How do you grip a surface that offers mostly loops, prolines and acidic side chains? That is the problem at this site on a DUF1653 domain-containing protein from Burkholderiales, approached here with an antibody Fv. Exposed polar groups need partners to replace the water they lose, while the scattered nonpolar patches need a close fit. All structures here are models, so every effect on binding is a prediction.

Target: MMASRSPEDAMQPTPARRYRHYKGGEYEWLCEATYEPDPTVRMTVYRAAANGTVWVRPSAMFHEMVEVDGRQVPRFAPID

Starting Fv: VH: QVQLTESGPGLVAPSQSLSITCTVSGFSLTKYGVHWVRQPPGKGLEWLVVILYFGVKAYNSALKSRLSISKDNSKSQVFLKMNSLQTDDTAMYYCARSGHRLYWGQGTTLTVSS VL: DIELTQSPATLSVTPGDSVSLSCRASQSIDNFLHWYQQKSHESPRLLIKYASTLESGIPSRFSGSGSGTDFTLSINSVETEDFGMYFCQQIFDSKLTFGGGTKLEIK

The predicted pose of the binder on its target:
Amino acid sequence: MMASRSPEDAMQPTPARRYRHYKGGEYEWLCEATYEPDPTVRMTVYRAAANGTVWVRPSAMFHEMVEVDGRQVPRFAPID
Amino acid sequence: QVQLTESGPGLVAPSQSLSITCTVSGFSLTKYGVHWVRQPPGKGLEWLVVILYFGVKAYNSALKSRLSISKDNSKSQVFLKMNSLQTDDTAMYYCARSGHRLYWGQGTTLTVSS
Amino acid sequence: DIELTQSPATLSVTPGDSVSLSCRASQSIDNFLHWYQQKSHESPRLLIKYASTLESGIPSRFSGSGSGTDFTLSINSVETEDFGMYFCQQIFDSKLTFGGGTKLEIK
Repeated sequence: MMASRSPEDAMQPTPARRYRHYKGGEYEWLCEATYEPDPTVRMTVYRAAANGTVWVRPSAMFHEMVEVDGRQVPRFAPID
Repeated sequence: QVQLTESGPGLVAPSQSLSITCTVSGFSLTKYGVHWVRQPPGKGLEWLVVILYFGVKAYNSALKSRLSISKDNSKSQVFLKMNSLQTDDTAMYYCARSGHRLYWGQGTTLTVSS
Repeated sequence: DIELTQSPATLSVTPGDSVSLSCRASQSIDNFLHWYQQKSHESPRLLIKYASTLESGIPSRFSGSGSGTDFTLSINSVETEDFGMYFCQQIFDSKLTFGGGTKLEIK
């Protein structure tokens, strides 16, 4: 593989932390991965507490602030 | 067959706005982001902005207040707007597909002159 | 933002000379560094990907080395077609940046 990220970058994730989505669900942060088609994009992998389903989205979107009723709140807020 | 083609006004007066369209083929805007990069005559390349495949945007901090970017995935088009043009905004403007490497358009020249 | 500093700004050489161009990043970018050549009135042409991988169709006299913050583009035995501008570019994150360029010109 031509692209080569440092293992320290891959191993500096938030430890197994829990988050609450602004619409109410709870999630467990699992790891961060590199998006192979565009390695400038990092992906967050997380698991829904309600049913154990594992999801992925871009890390920028996972950590994004969203507007709710005129206020900026995290899309996923840490709860641990 | 990745292709990007810039289409813009060519000549614009100072204080006006620039609107440039990047039309793409050979890939989907739902899978790849698009960057805008400019190059003043005889000078280096300056990155302006990206719209990523999932819609998140990032801006050159020095130009953020004057830039906007949007896209239409179904039309395979990306739109750049830059407000409050000055003569030092004269440059070749490129769009480029993201990835392991950039895939560049041929560029379109903008001249800002009275 | 990640800054890239290229040196020297200009290299004046005779065809047949071998040269090295430097690019320094303000933070570690691993091997996420590309090299471009640009001739007058043309789009940039990719030479080297990921610090050291030669792009298809690029002459083997071009090579790249380095990782982290210090990168080198080398041209072994410069040919007349090699004169022009050379830029480094990082793709470590989605806010891309370019070096200021090195002009390679005939002595």

Numbering runs sequentially along each chain. Binder residues are labelled heavy or light, and all others belong to the target.

The site has three parts: the N-terminal stretch through E8, an acidic loop from Y35 to V41, and a nonpolar patch at P58, A60 and M61. Initially, the light chain faces mainly the first and the heavy chain the other two. Each trial is compared with the working design, the best so far.

## Trial 1: heavy 58

Heavy A58Y is computed to be favorable and enters the working design. The alanine in CDR-H2 has no steady contact, and the tyrosine only grazes A60. Elsewhere, heavy L52 gains packing on V41 and light S94 gains hydrogen bonds to T40, so the benefit may be indirect.

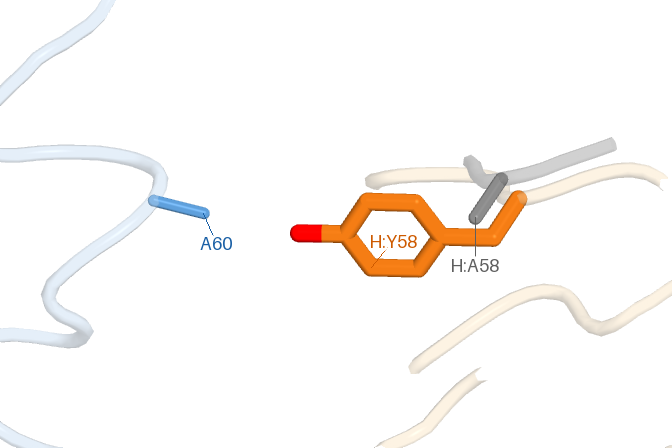
Heavy A58Y beside target A60, with the old side chain gray, the new one orange and target residues blue. Here and below, any dashes link polar atoms that lie close in one sampled model; the text counts only contacts that most of the models share.

## Trial 2: light 31

With light N31I, the modelled interface deteriorates. This CDR-L1 asparagine hydrogen-bonds to the backbone of M2 and S4 and rests against A3 and S4. Isoleucine keeps no steady contact, probably because it has nothing polar to offer the exposed backbone.

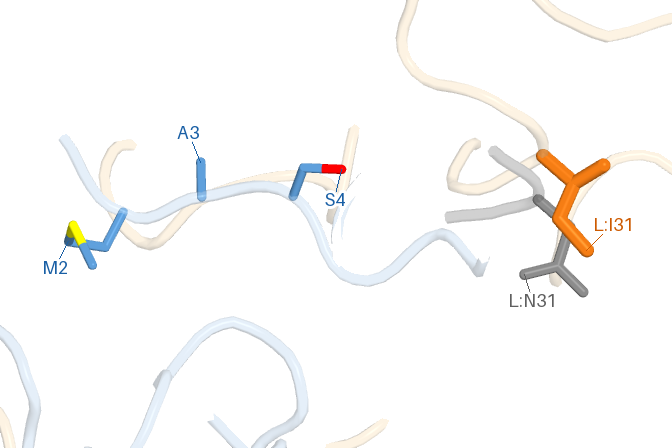
Light N31I with target M2, A3 and S4.

## Trial 3: light 94

Light S94K leaves predicted binding about the same, so serine stays. Its hydrogen bonds from CDR-L3 to the side chain and backbone of T40 give way to a glancing lysine contact, and the pose shifts. Those bonds appear dispensable, at least when the complex can readjust.

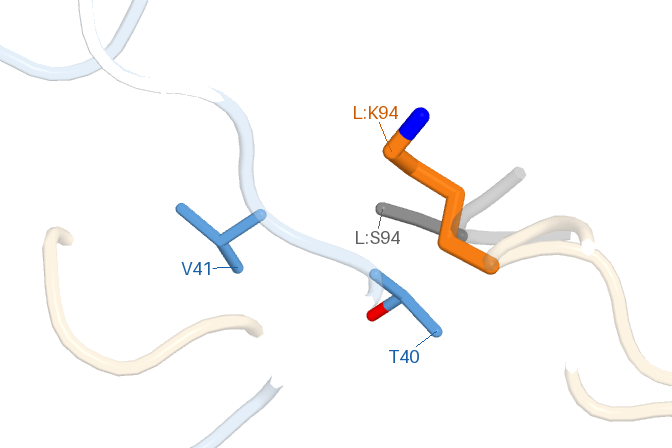
Light S94K with target T40 and V41.

## Trial 4: light 31 and 94

Light N31S/S94L is predicted to diminish binding sharply. No reliable pose emerges, so the new contacts are unknown. Serine may be too short to bridge M2 and S4 as asparagine does, and leucine's side chain cannot hydrogen-bond to T40, but their separate costs are unresolved.

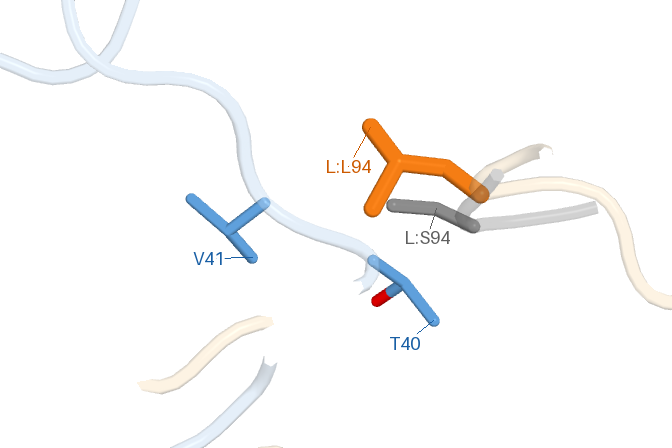
Light S94L, laid onto the earlier design's pose, with target T40 and V41.

## Trial 5: light 30 and 50

Light D30L/Y50R is computed to be strongly unfavorable. Light D30 lies against R5 and S6 and bonds to the S6 backbone, though near the like charge of D9. Light Y50, in CDR-L2, covers M2 and A3. The variant cannot be placed confidently; losing the bond and the aromatic cover may outweigh any relief from repulsion.

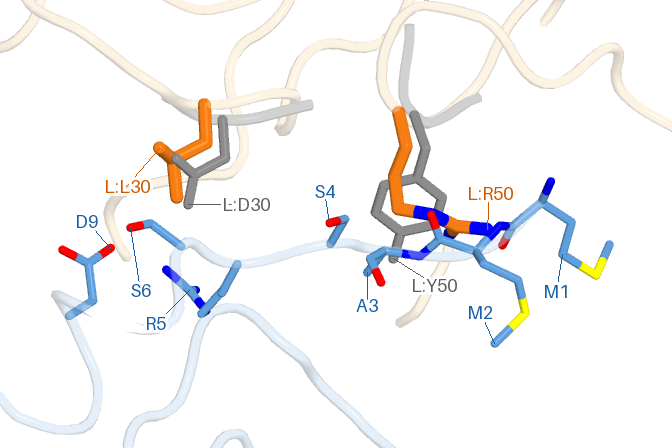
Light D30L/Y50R, laid onto the earlier design's pose, with target M1 through S6 and D9.

## Trial 6: heavy 54 and light 91

The modelled interface deteriorates badly with heavy F54H and light I91T. Heavy F54 sits on V41, P58 and M61, whereas light I91 only brushes T40. A polar histidine on that greasy patch is the likelier culprit, although paired mutations and an uncertain pose leave this an inference.

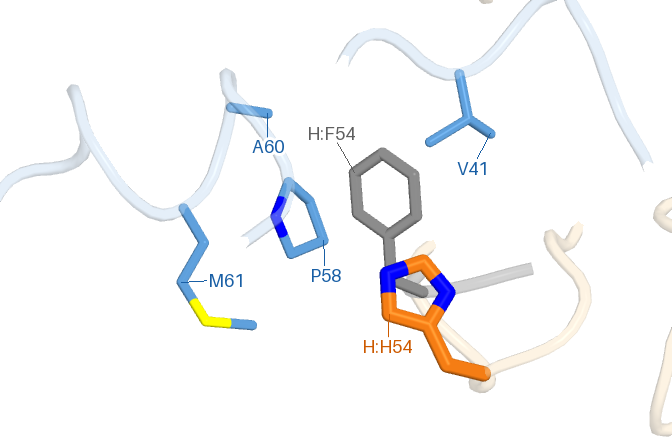
Heavy F54H with target V41, P58, A60 and M61.

## Trial 7: heavy 54 and light 30

Combining heavy F54I with light D30N is predicted to diminish binding greatly, again without a dependable pose. Isoleucine is nonpolar but lacks phenylalanine's broad, flat face, while asparagine removes a charge near both R5 and D9. Ring shape may matter at heavy 54, but neither mutation is isolated.

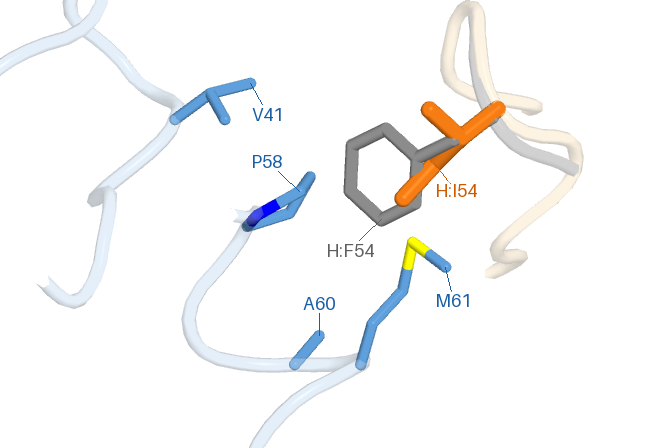
Heavy F54I, laid onto the earlier design's pose, with target V41, P58, A60 and M61.

## Trial 8: light 31

Light N31G is computed to be unfavorable. Glycine holds none of the asparagine's contacts with M2, A3 and S4. Since a bulky replacement and a minimal one both lose ground, the missing amide explains the results better than size does.

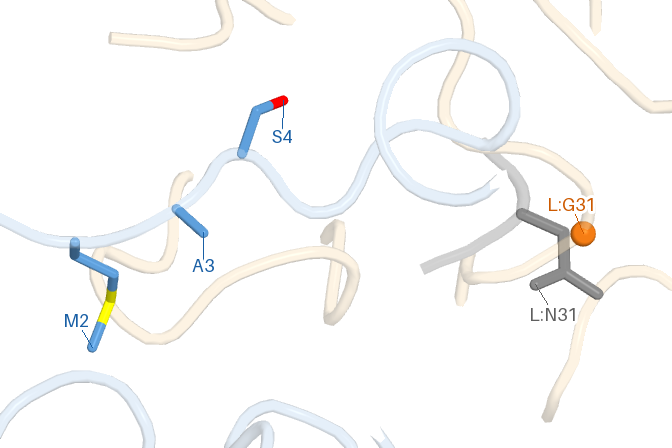
Light N31G with target M2, A3 and S4.

## Trial 9: heavy 56 and light 92

Heavy V56K with light F92Y is predicted to boost binding, and both are carried forward. The valine's packing on A60 disappears, and lysine finds no steady partner. The tyrosine keeps phenylalanine's backbone hydrogen bond to R5 but loses its packing there. Positive charge could suit this acidic site, but the contacts do not explain the gain.

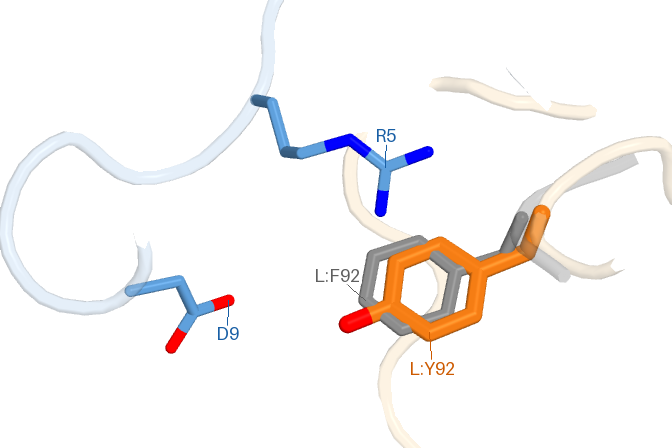
Light F92Y with target R5 and D9.

## Trial 10: heavy 52 and light 94

Under heavy L52G and light S94A, the modelled interface deteriorates severely and no convincing pose remains. Glycine removes the side chain covering V41 and may loosen CDR-H2; alanine removes the hydroxyl facing T40. Because lysine is tolerated at light 94, the leucine looks the greater loss, though this is untested alone.

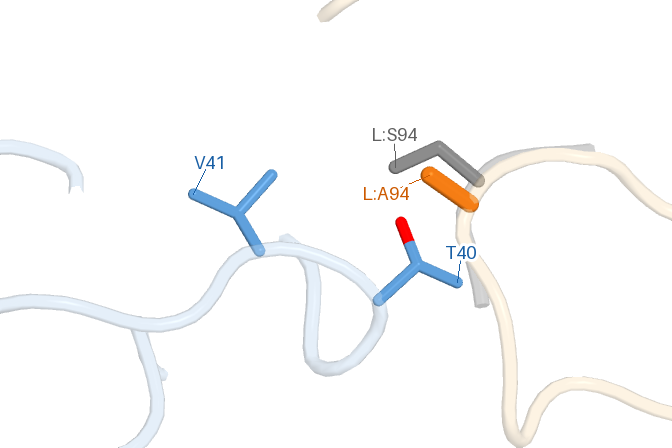
Light S94A, laid onto the earlier design's pose, with target T40 and V41.

## Trial 11: heavy 53 and light 91

The modelled interface improves with heavy Y53F and light I91F, and both join the working design. Heavy 53 still lies against Y35 without its hydroxyl, while the larger ring at light 91 turns a marginal touch on T40 into real packing. That fuller fit may help, but the credit cannot be divided.

The pose also shifts. Light D30 loses its R5 packing and S6 bond, and light N31 its bond to M2. In the new working design, heavy K56 and Y58 both engage E8.

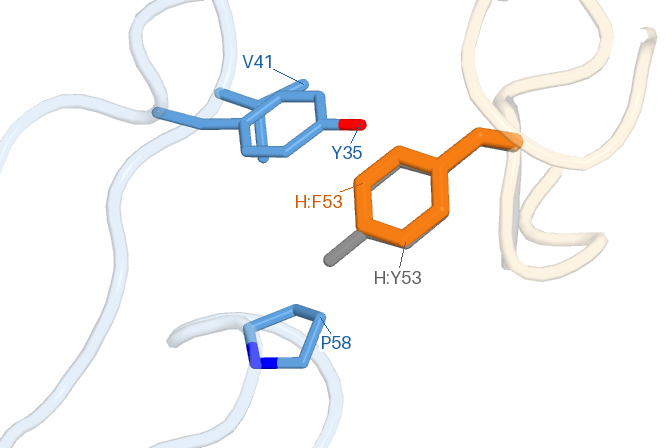
Heavy Y53F with target Y35, V41 and P58, the old binder laid onto the new pose.

## Trial 12: light 93

Light D93H is computed to be roughly neutral and is not kept. The CDR-L3 aspartate lies against R5 and P7. Histidine retains both contacts, adds S6 and bonds to the R5 backbone, so extra contacts need not improve the prediction.

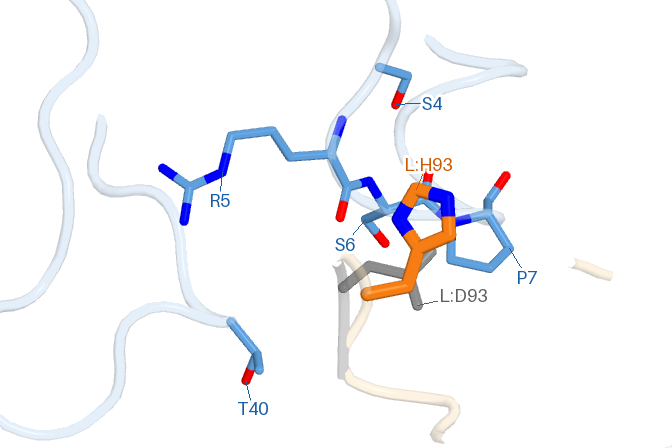
Light D93H with target S4 through P7 and T40.

## Trial 13: heavy 56 and 58

Heavy K56P/Y58R is computed to be highly unfavorable. The lysine forms a salt bridge with E8, while the tyrosine hydrogen-bonds to E8 and packs on it and P7. Proline makes no steady contact, and arginine, despite its charge, merely skims A60.

Heavy F53 and F54 gain packing on V41, but heavy L52 loses it, heavy K31 leaves P37 and light F32 leaves R5. Releasing E8 plausibly contributes, and proline may also distort the loop.

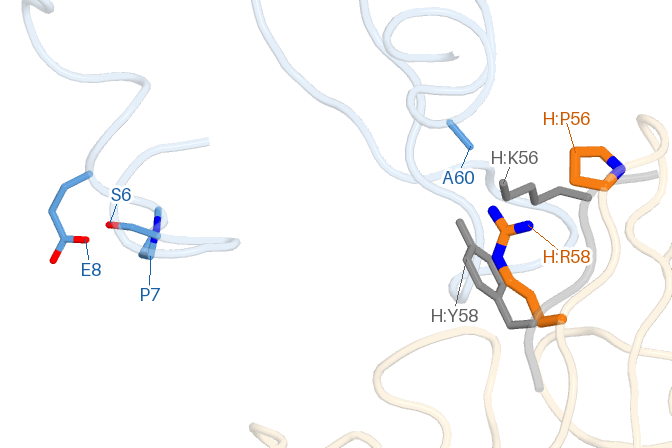
Heavy K56P/Y58R with target S6, P7, E8 and A60.

## Trial 14: light 93

Predicted binding is essentially unchanged by light D93E, so aspartate remains. The longer acid leaves R5 and P7 and just reaches T40. As the pose shifts, light D30 recovers its R5 and S6 contacts, along with its proximity to D9. These changes may offset one another.

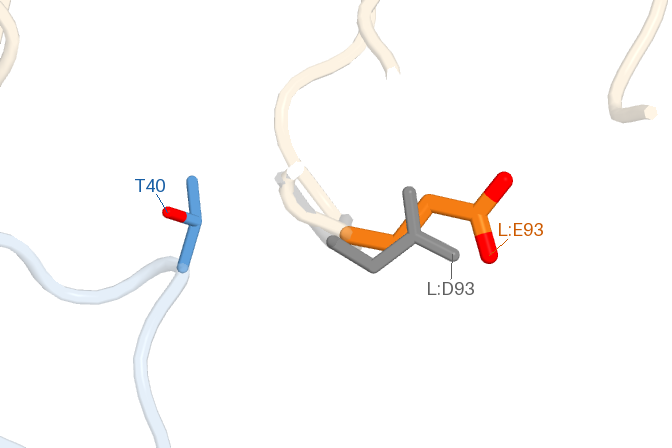
Light D93E with target T40, the old binder laid onto the new pose.

## Trial 15: heavy 58 and light 94

Heavy Y58W plus light S94Y is predicted to diminish binding. Tryptophan keeps none of the tyrosine's hold on P7 and E8, and light 94 trades its T40 hydrogen bonds for packing on M2. Heavy K31 also loses P37. Either larger ring may fit poorly, though the earlier tolerance at light 94 points toward heavy 58.

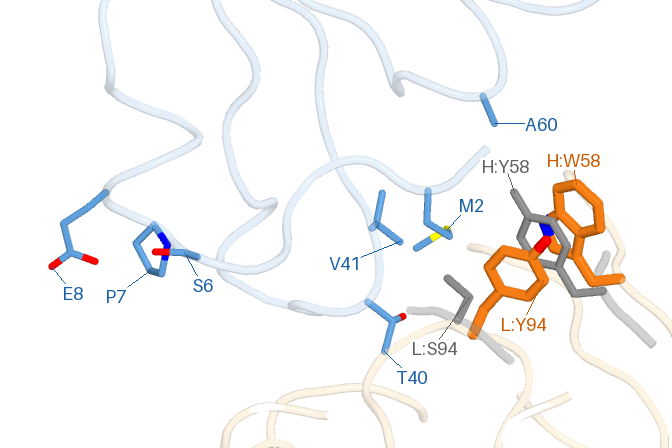
Heavy Y58W and light S94Y with target M2, S6, P7, E8, T40, V41 and A60.

## Trial 16: heavy 52 and 100

With heavy L52Y/H100Y, the modelled interface deteriorates markedly. Heavy Y52 keeps V41 and adds a hydrogen bond to T40, and heavy F54 gains V41 packing. In CDR-H3, however, tyrosine loses the histidine's bonds to the side chain and backbone of E36, keeping P39 and making a backbone bond to P37.

Heavy K31 and Y32 also lose P37, and heavy K31 its bond to Y35. The added bulk from either mutation may unseat the acidic loop.

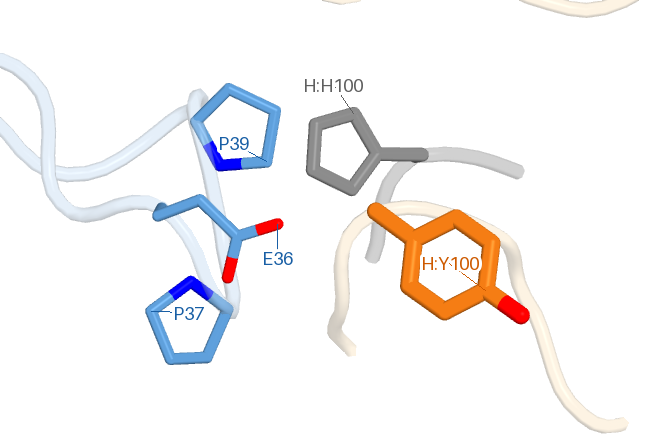
Heavy H100Y with target E36, P37 and P39.

## What the predictions favor

The best design comes from trial 11, carrying heavy Y53F/V56K/A58Y and light I91F/F92Y. Its interface is modelled with confidence, and it is predicted to bind far better than the start.

Final Fv: VH: QVQLTESGPGLVAPSQSLSITCTVSGFSLTKYGVHWVRQPPGKGLEWLVVILFFGKKYYNSALKSRLSISKDNSKSQVFLKMNSLQTDDTAMYYCARSGHRLYWGQGTTLTVSS VL: DIELTQSPATLSVTPGDSVSLSCRASQSIDNFLHWYQQKSHESPRLLIKYASTLESGIPSRFSGSGSGTDFTLSINSVETEDFGMYFCQQFYDSKLTFGGGTKLEIK

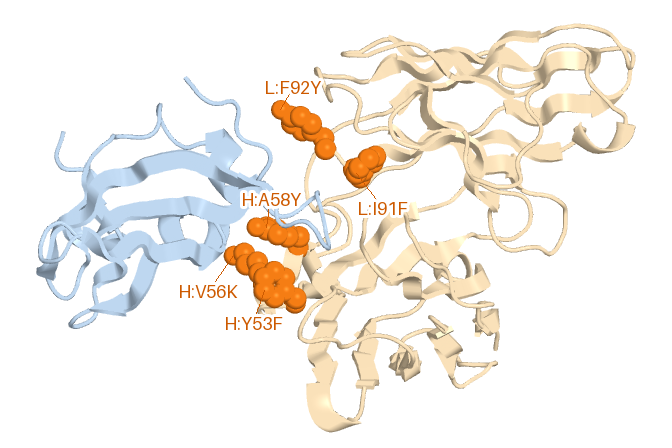
The final complex, with the target pale blue, the binder pale orange and side chains that differ from the start as orange spheres.

The predictions favor nonpolar cover from CDR-H2: leucine at heavy 52 on V41, and phenylalanines at heavy 53 on Y35 and heavy 54 on P58, A60 and M61. The acids take hydrogen-bond donors or positive charge: heavy K56 and Y58 for E8, heavy H100 for E36, and heavy S98 for D38. Heavy K31 and Y32 cover P37.

On the light chain, the favored design puts F91 against T40, and F32 and Y92 against R5. Light 93 accepts histidine or glutamate, and light 94 accepts lysine, without predicted gain. Keep light N31, though its evidence predates the trial 11 shift.

Avoid giving up the ring at heavy 54, the grip on E8 or the bonds to E36, and be wary of changing bulk at heavy 52. These warnings come from paired mutations, so they are less certain for any single position.